# Side-chain swaps in a nanobody against a Haladaptatus DUF7344 protein

The target, a DUF7344 domain-containing protein from Haladaptatus: MARDTEDTLYDILLDPSLDDDVYRALASRRRRYAVYALMEWDRVSMDELADVLTGWLYASEYRMATPDDRNRLITELRHEHVHMLRKAGLAGYDSSGDGLVLPELAYPVARLLRWARRNEYPN

The starting nanobody, numbered sequentially rather than by an antibody scheme: QVQLQESGGGLVQPGGSLRLSCAASGFTFSDYSMRWYRQAPGEEREFVAFINRNGFDTNYADSVKGRFTISRDNGKNTLYLQMNSLKPEDTAVYFCVAQFSPSDESWGQGTQVTVSS

Computed backbone of the complex, before any changes:
Amino acid sequence: MARDTEDTLYDILLDPSLDDDVYRALASRRRRYAVYALMEWDRVSMDELADVLTGWLYASEYRMATPDDRNRLITELRHEHVHMLRKAGLAGYDSSGDGLVLPELAYPVARLLRWARRNEYPN
Amino acid sequence: QVQLQESGGGLVQPGGSLRLSCAASGFTFSDYSMRWYRQAPGEEREFVAFINRNGFDTNYADSVKGRFTISRDNGKNTLYLQMNSLKPEDTAVYFCVAQFSPSDESWGQGTQVTVSS
């Protein structure tokens, strides 16, 4: 069995600047996928984010998200996920207050997210 | 209004180097991540490299890692791709891409890179 090197992950996870708010925010697949979308496009409207995330979340099931799935996701994003992402410094509101932007990420946080995305993003 | 103009392509021998430039206008360049794509004859477009808006986060296709370097100068609204150790399989039209959202992107016209003896 081919063995991947894990030195990069070890170095990332030992960085003392990764705090509990970051780990708490990233404990949800939906929040991780939201951050991955922001890393890809820097900013997204809430509608765009819902479209991307429903597509990614349902890809393994070979089905399209329903309007109800999308509306439920928007509600969760607005009332729970965005709040937790903002507290962790992983998302901000755009000037309209209706969309999200990727804030400046501390280097260790950016390293963790790049590693996580490469190994998880979206199947 | 958005304009992306690539330059620096050409014919080069295997093992050679080229530096591509992309002049950007019509949007706030420093607000957005930028990408290079390429398309070989008869193939679909292929991701080459990514750079975030401040230049600190970069990512590369496996086929170019260690050989290509993406960079940007936000003061000059210019994106760069340094291509070293070029191989015949790098032959393609190279495109500068600004992706403003998942559904909104602009592409340059492309610059031809040909790697041949």

Every structure and outcome here was computed, and none was measured.

## p.Asn54Glu + p.Asp57Asn

The verdict on p.Asn54Glu + p.Asp57Asn was reduced predicted binding. Together these swaps moved a negative charge within the binder's CDR2. Neither the starting design nor the mutant could be placed reliably on the target, so no contacts explained the drop. Both swaps were discarded.

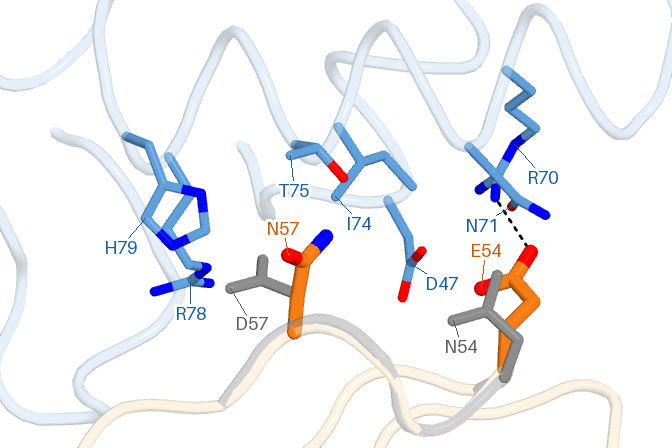
The p.Asn54Glu + p.Asp57Asn sites near target Asp47, Arg70, Ile74 and Arg78, with the old binder laid onto the new pose (old side chains gray, new ones orange, target residues blue). Dashes in these pictures mark polar contacts in a single prediction; some don't hold up in repeat predictions, and the text doesn't count them.

## p.Arg35Trp

With p.Arg35Trp, modelled target engagement fell below that of the starting design. A flexible, positive side chain in CDR1 became a bulky, neutral aromatic. The binding position stayed uncertain, leaving the cause unclear, and the binder kept Arg35.

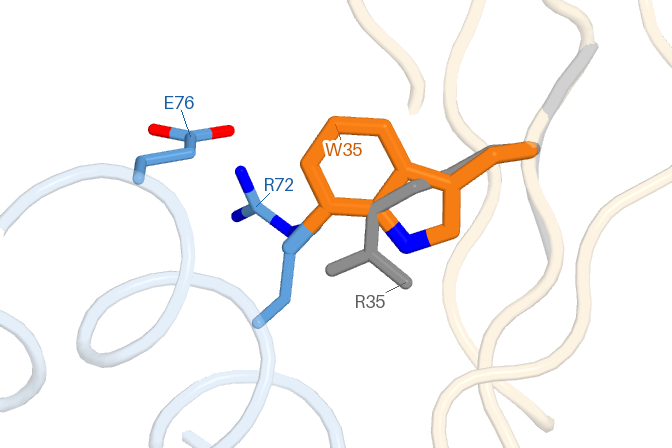
The p.Arg35Trp site near target Arg72 and Glu76, with the old binder laid onto the new pose.

## p.Pro102Tyr

As a result of p.Pro102Tyr, predicted affinity rose sharply. Where the proline design had no dependable pose, the new CDR3 tyrosine lay against target Trp41, Glu48 and Val52, and its backbone hydrogen-bonded to the backbone of target Arg43.

The swap probably helped in two ways. Tyrosine offers a broad ring to cover tryptophan and valine surfaces. Removing proline also frees the backbone and restores an amide NH, which could make pairing with the target's strand easier. This mutant became the best design so far.

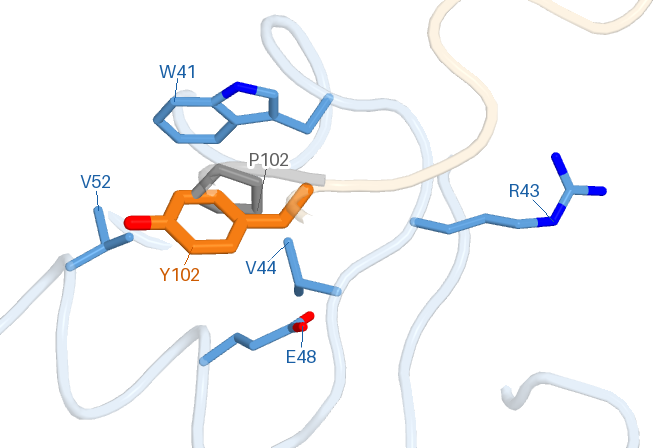
The p.Pro102Tyr swap beside target Trp41, Arg43, Val44, Glu48 and Val52.

## p.Phe50Leu

The verdict on p.Phe50Leu was much weaker predicted binding. Binder Phe50, in CDR2, had only grazed target Met39 and Glu40, yet with leucine the model no longer settled on a pose. So light a contact hardly explained the loss, though the ring may have supported neighbouring binder residues. Phe50 stayed.

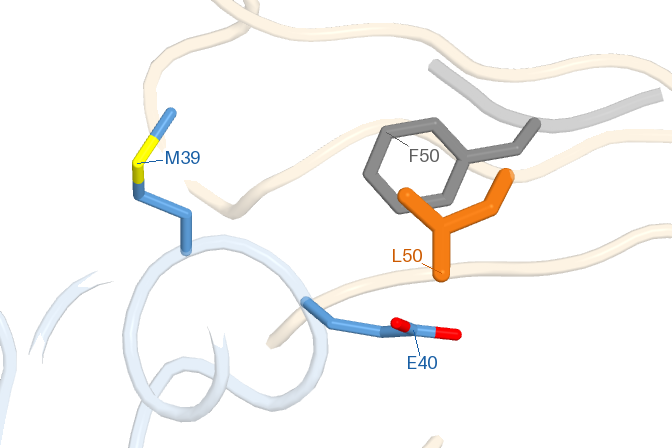
The p.Phe50Leu swap beside target Met39 and Glu40.

## p.Asp31Met

The effect of p.Asp31Met on computed engagement was a large decline from the best design so far. Binder Asp31, in CDR1, had just brushed target Asp42, and the methionine mutant had no trustworthy pose. The contacts gave no clear reason, but a longer, greasy side chain may have suited this polar edge poorly. The swap was dropped.

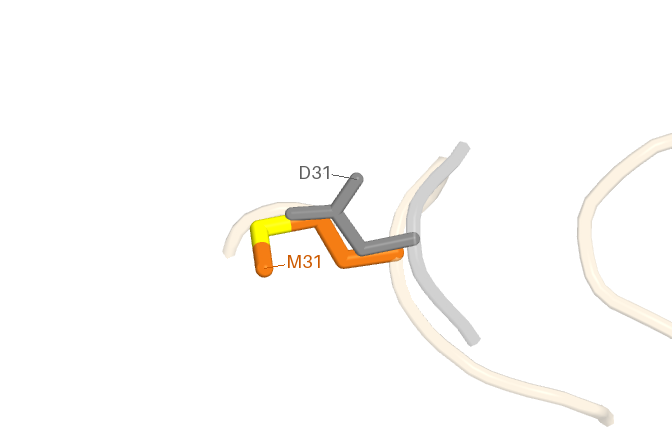
The p.Asp31Met swap, with no target residue close enough to be drawn.

## p.Asp57Glu

With p.Asp57Glu, expected affinity dropped steeply. Binder Asp57, in CDR2, had formed salt bridges with both Arg114 and Arg117 on a target helix. Glutamate kept the bridge to Arg117 but merely rested against Arg114.

The charge was identical, so the likely problem was reach: an extra methylene could have pushed the carboxylate out of the spot where it served both arginines. Asp57 was retained.

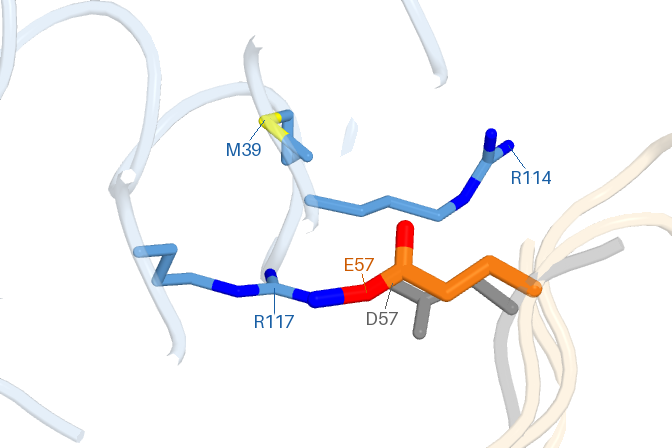
The p.Asp57Glu swap beside target Met39, Arg114 and Arg117.

## p.Phe56Trp + p.Asn59Arg

The verdict on p.Phe56Trp + p.Asn59Arg was improved predicted binding. In CDR2, binder Phe56 had leaned on target Tyr107. Tryptophan instead sat against target Leu105, Ala110 and Arg114, with its backbone hydrogen-bonded to Arg114. Binder Asn59 had made no lasting contact, whereas arginine formed a salt bridge with target Glu40, although it also came near the like-charged target Arg117.

A larger ring on a mostly nonpolar patch and a new charge pair were both plausible gains, and their contributions could not be separated. Both were carried forward in the new best design so far.

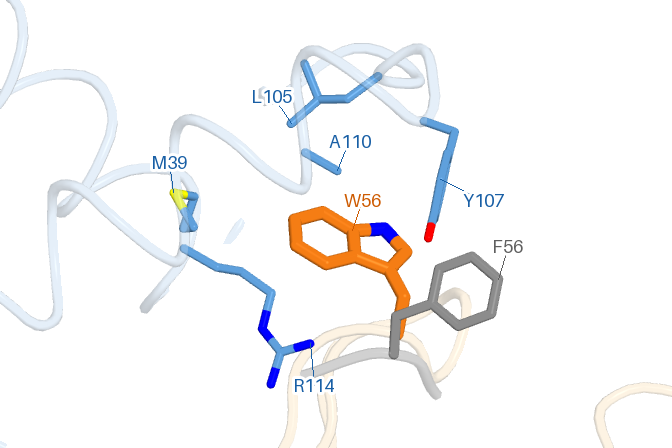
The p.Phe56Trp swap beside target Met39, Leu105, Tyr107, Ala110 and Arg114.

## p.Phe100Trp + p.Tyr102His

Under p.Phe100Trp + p.Tyr102His, modelled engagement fell far below the best design so far. Binder Phe100 had lightly touched target Trp41 and Arg43, while binder Tyr102 had covered target Trp41, Glu48 and Val52 and paired with the Arg43 backbone. The mutant had no reliable pose.

The smaller, more polar histidine may have covered that patch poorly, or the tryptophan may have crowded CDR3. Neither swap was kept.

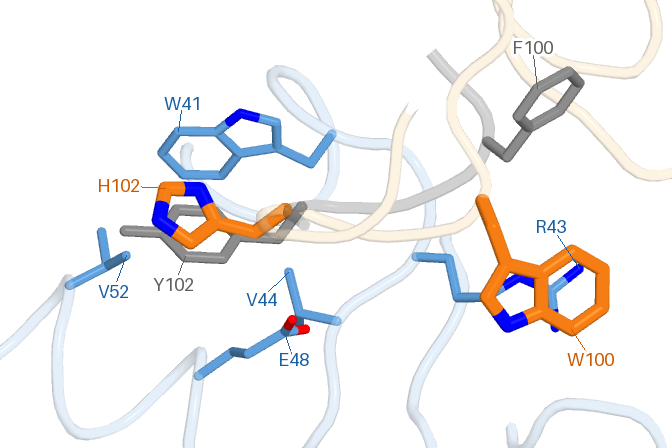
The p.Phe100Trp + p.Tyr102His swaps beside target Trp41, Arg43, Val44, Glu48 and Val52.

## p.Phe100Tyr

As a result of p.Phe100Tyr, predicted affinity increased. The phenylalanine's glancing contacts gave way to tyrosine packing against target Arg43, with a hydrogen bond from the binder's backbone to that residue.

Nearby contacts shifted too. The backbone of binder Asp31 bonded to target Arg43, and binder Arg53 settled against target Asp42, while drawing nearer the positive charge of Arg43. Binder Tyr32 left Arg43, and hydrogen bonds were lost between the binder Ser33 backbone and target Asp42, and between binder Arg53 and the target Pro103 backbone.

The added hydroxyl had no identified bond of its own, so the gain may have come from reseating the loops around Arg43. This mutant became the best design so far.

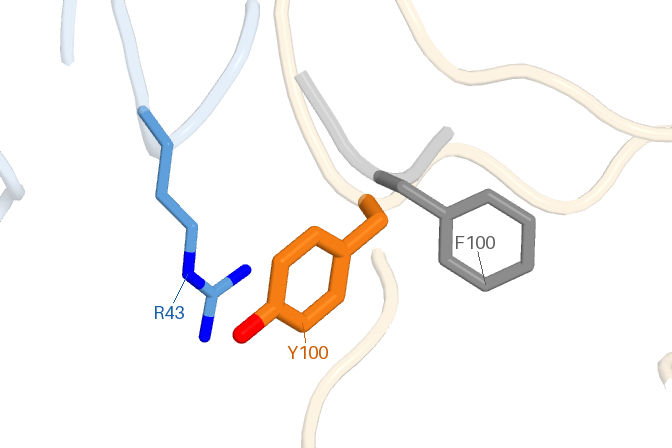
The p.Phe100Tyr swap beside target Arg43.

## p.Arg53Trp

The verdict on p.Arg53Trp was greatly reduced predicted binding. Binder Arg53, in CDR2, had lain against target Asp42, formed a salt bridge with it and hydrogen-bonded to the backbone of target Leu102. With tryptophan, the pose became uncertain.

The swap removed a positive charge near target Arg43, but that relief was apparently a poor trade. A rigid, neutral ring cannot replace arginine's charge pairing and flexible reach. Arg53 stayed.

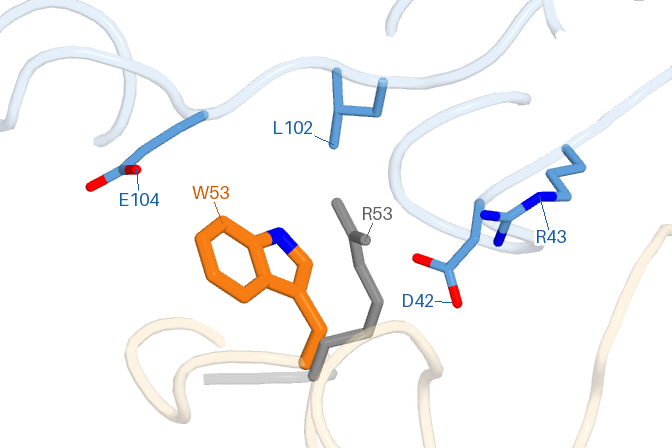
The p.Arg53Trp swap beside target Asp42, Arg43, Leu102 and Glu104.

## p.Arg53Trp + p.Tyr100Gly

The effect of p.Arg53Trp + p.Tyr100Gly on computed engagement was a steep fall from the best design so far. No convincing pose remained once the binder lost both the arginine that paired with target Asp42 and the ring that lay on target Arg43. The tryptophan had been enough to do this alone, so the mutant said little about glycine. Both swaps were discarded.

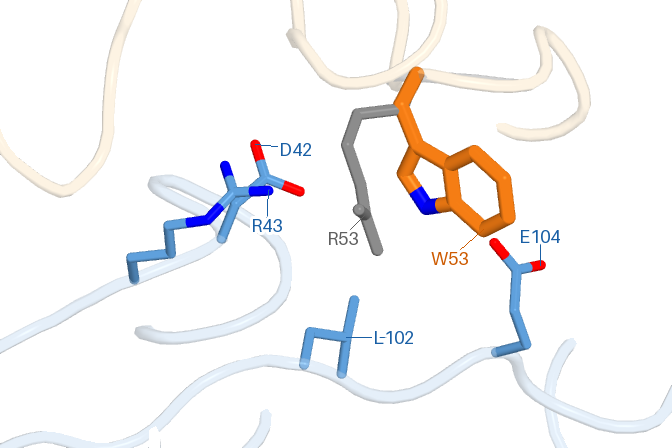
The p.Arg53Trp swap beside target Asp42, Arg43, Leu102 and Glu104, with the mutant laid onto the earlier design's pose.

## p.Phe50Tyr + p.Tyr100Phe

With p.Phe50Tyr + p.Tyr100Phe, expected affinity decreased substantially. Binder Tyr50 gained a hydrogen bond to the backbone of target Met39, where phenylalanine had made only slight contact. Binder Phe100, however, went back to skimming target Trp41 and Arg43. The surrounding contacts reverted with it, including the loss of the binder Asp31 backbone bond to Arg43.

Undoing the earlier gain at position 100 probably contributed, and Tyr50 may have carried its own cost. Its new hydrogen bond did not rescue the pair, which was dropped.

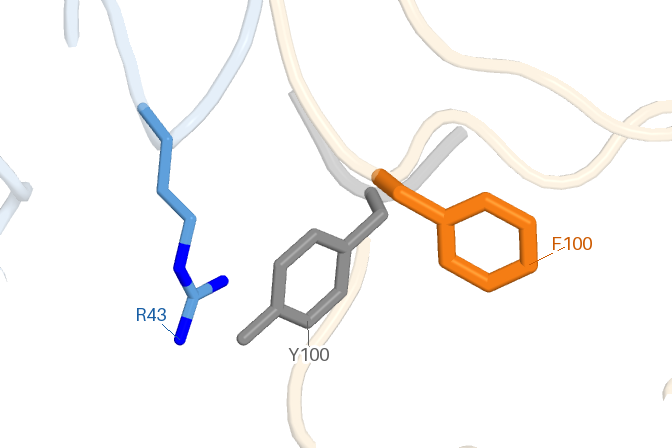
The p.Tyr100Phe swap beside target Arg43.

## p.Arg59Asn + p.Tyr102Pro

The verdict on p.Arg59Asn + p.Tyr102Pro was a large loss of predicted binding. Binder Asn59 could not hold the salt bridge to target Glu40. Binder Pro102 still touched target Trp41 and Glu48, and met Val44, but lost Val52 and the backbone pairing with Arg43.

Binder Ser101 and Ser103 picked up hydrogen bonds to target Glu48. At target Asp42, the backbone of binder Arg53 gained a bond while binder Ser33 lost one. These rearrangements apparently could not compensate, though the blame could not be divided between the swaps. Arg59 and Tyr102 stayed.

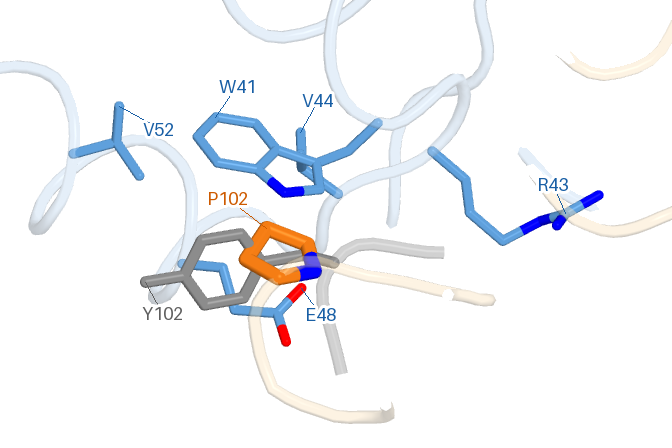
The p.Tyr102Pro swap beside target Trp41, Arg43, Val44, Glu48 and Val52.

## p.Phe50Leu + p.Arg53Tyr

Under p.Phe50Leu + p.Arg53Tyr, modelled engagement was far poorer than for the best design so far. The binder gave up its ring near target Met39 and Glu40 and its arginine at target Asp42, and could no longer be placed with confidence. Leucine had already unsettled an earlier design by itself, so tyrosine's share was unknown. Neither was kept.

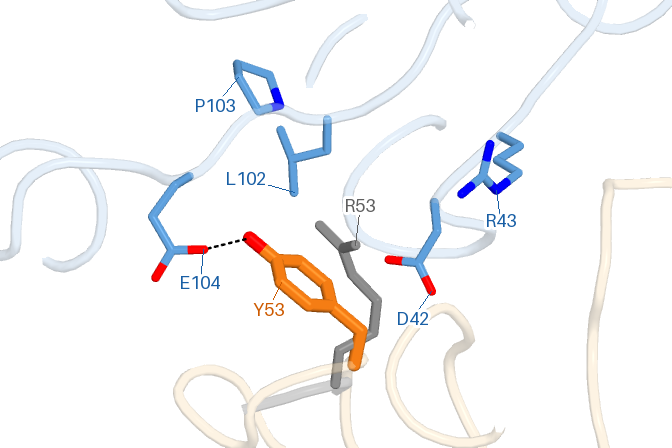
The p.Arg53Tyr swap beside target Asp42, Arg43, Leu102, Pro103 and Glu104.

## p.Tyr100Gln

As a result of p.Tyr100Gln, predicted affinity fell sharply. Glutamine made only fleeting contact with target Arg43, and the backbone bonds to that residue from binder positions 100 and 31 disappeared. Further away, binder Trp56 lost contact with target Met39.

Polarity alone was evidently no substitute for tyrosine. Since phenylalanine had also done less well, the position seemed to favor the ring and hydroxyl together. Tyr100 was retained.

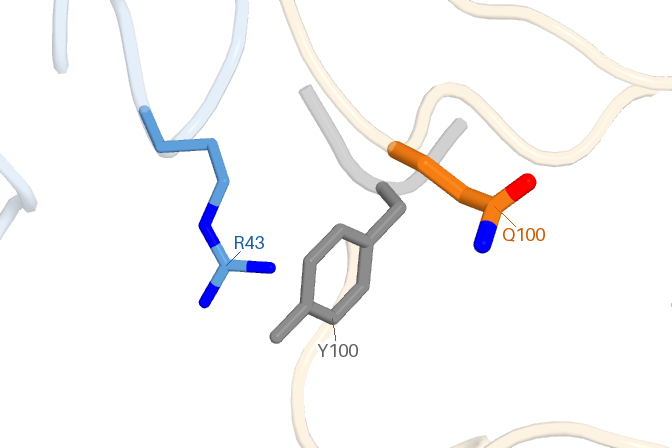
The p.Tyr100Gln swap beside target Arg43.

## p.Arg59Lys

The verdict on p.Arg59Lys was essentially unchanged predicted binding. Lysine preserved the salt bridge to target Glu40 and stayed near target Arg117, now also resting against it. This suggested that either long, positive side chain could do the job. With no clear gain, the binder kept Arg59.

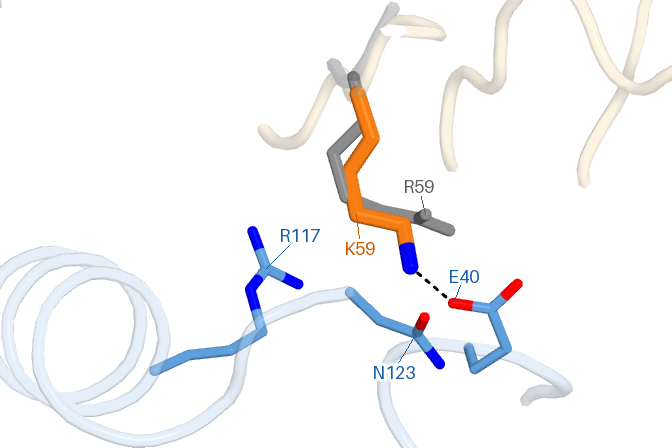
The p.Arg59Lys swap beside target Glu40, Arg117 and Asn123.

## p.Asp31Asn

With p.Asp31Asn, computed engagement was comparable to the best design so far. Asparagine kept the hydrogen bond to target Arg43, which came from the binder's backbone. The negative charge therefore looked dispensable. Given the earlier methionine result, small size or polarity may have mattered more. Asp31 stayed.

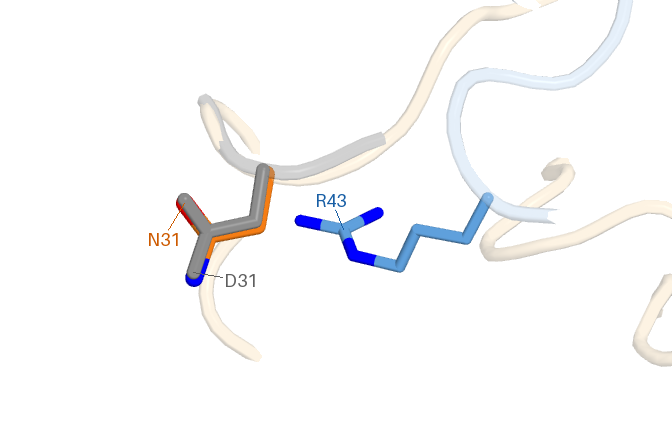
The p.Asp31Asn swap beside target Arg43.

## What this target wants from a binder

The best design overall carried p.Phe56Trp + p.Asn59Arg + p.Phe100Tyr + p.Pro102Tyr. It had a confidently modelled interface and far better predicted binding than the start.

Its sequence: QVQLQESGGGLVQPGGSLRLSCAASGFTFSDYSMRWYRQAPGEEREFVAFINRNGWDTRYADSVKGRFTISRDNGKNTLYLQMNSLKPEDTAVYFCVAQYSYSDESWGQGTQVTVSS

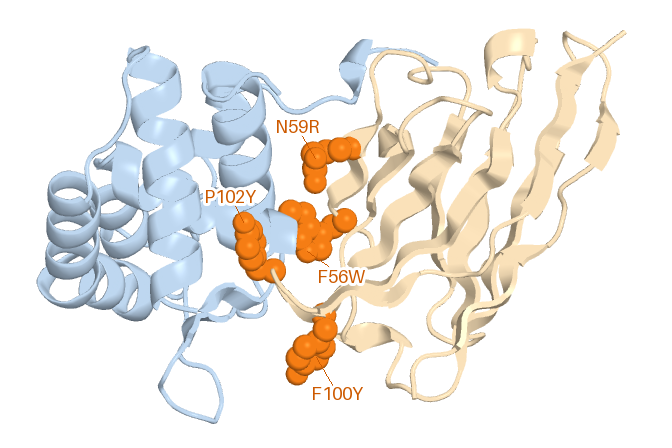
The whole final complex, with the target pale blue, the binder pale orange and the side chains that differ from the start as orange spheres.

The predictions favored a binder built around target Glu40 to Arg43. In CDR3, that meant tyrosine at 102, covering target Trp41, Glu48 and Val52 while pairing with the Arg43 backbone, and tyrosine at 100, lying against Arg43. Binder Gln99, Ser101 and Ser103 added contacts with target Trp41, Arg43 and Glu48, respectively.

Around this core, the models favored complementary charges. Binder Arg53 paired with target Asp42, and binder Arg35 and either arginine or lysine at 59 paired with target Glu40. The short side chain of binder Asp57 bridged target Arg114 and Arg117. Binder Trp56 covered target Met39, Leu105, Ala110 and Arg114, although its benefit was never tested alone.

The predictions argued against proline at binder position 102, glutamine or phenylalanine at 100, tryptophan at 53 or 35, and even the conservative move to glutamate at 57. They also favored keeping Phe50 and a small polar residue at 31, where leucine and methionine, respectively, were costly even though the original side chains had made little contact with the target.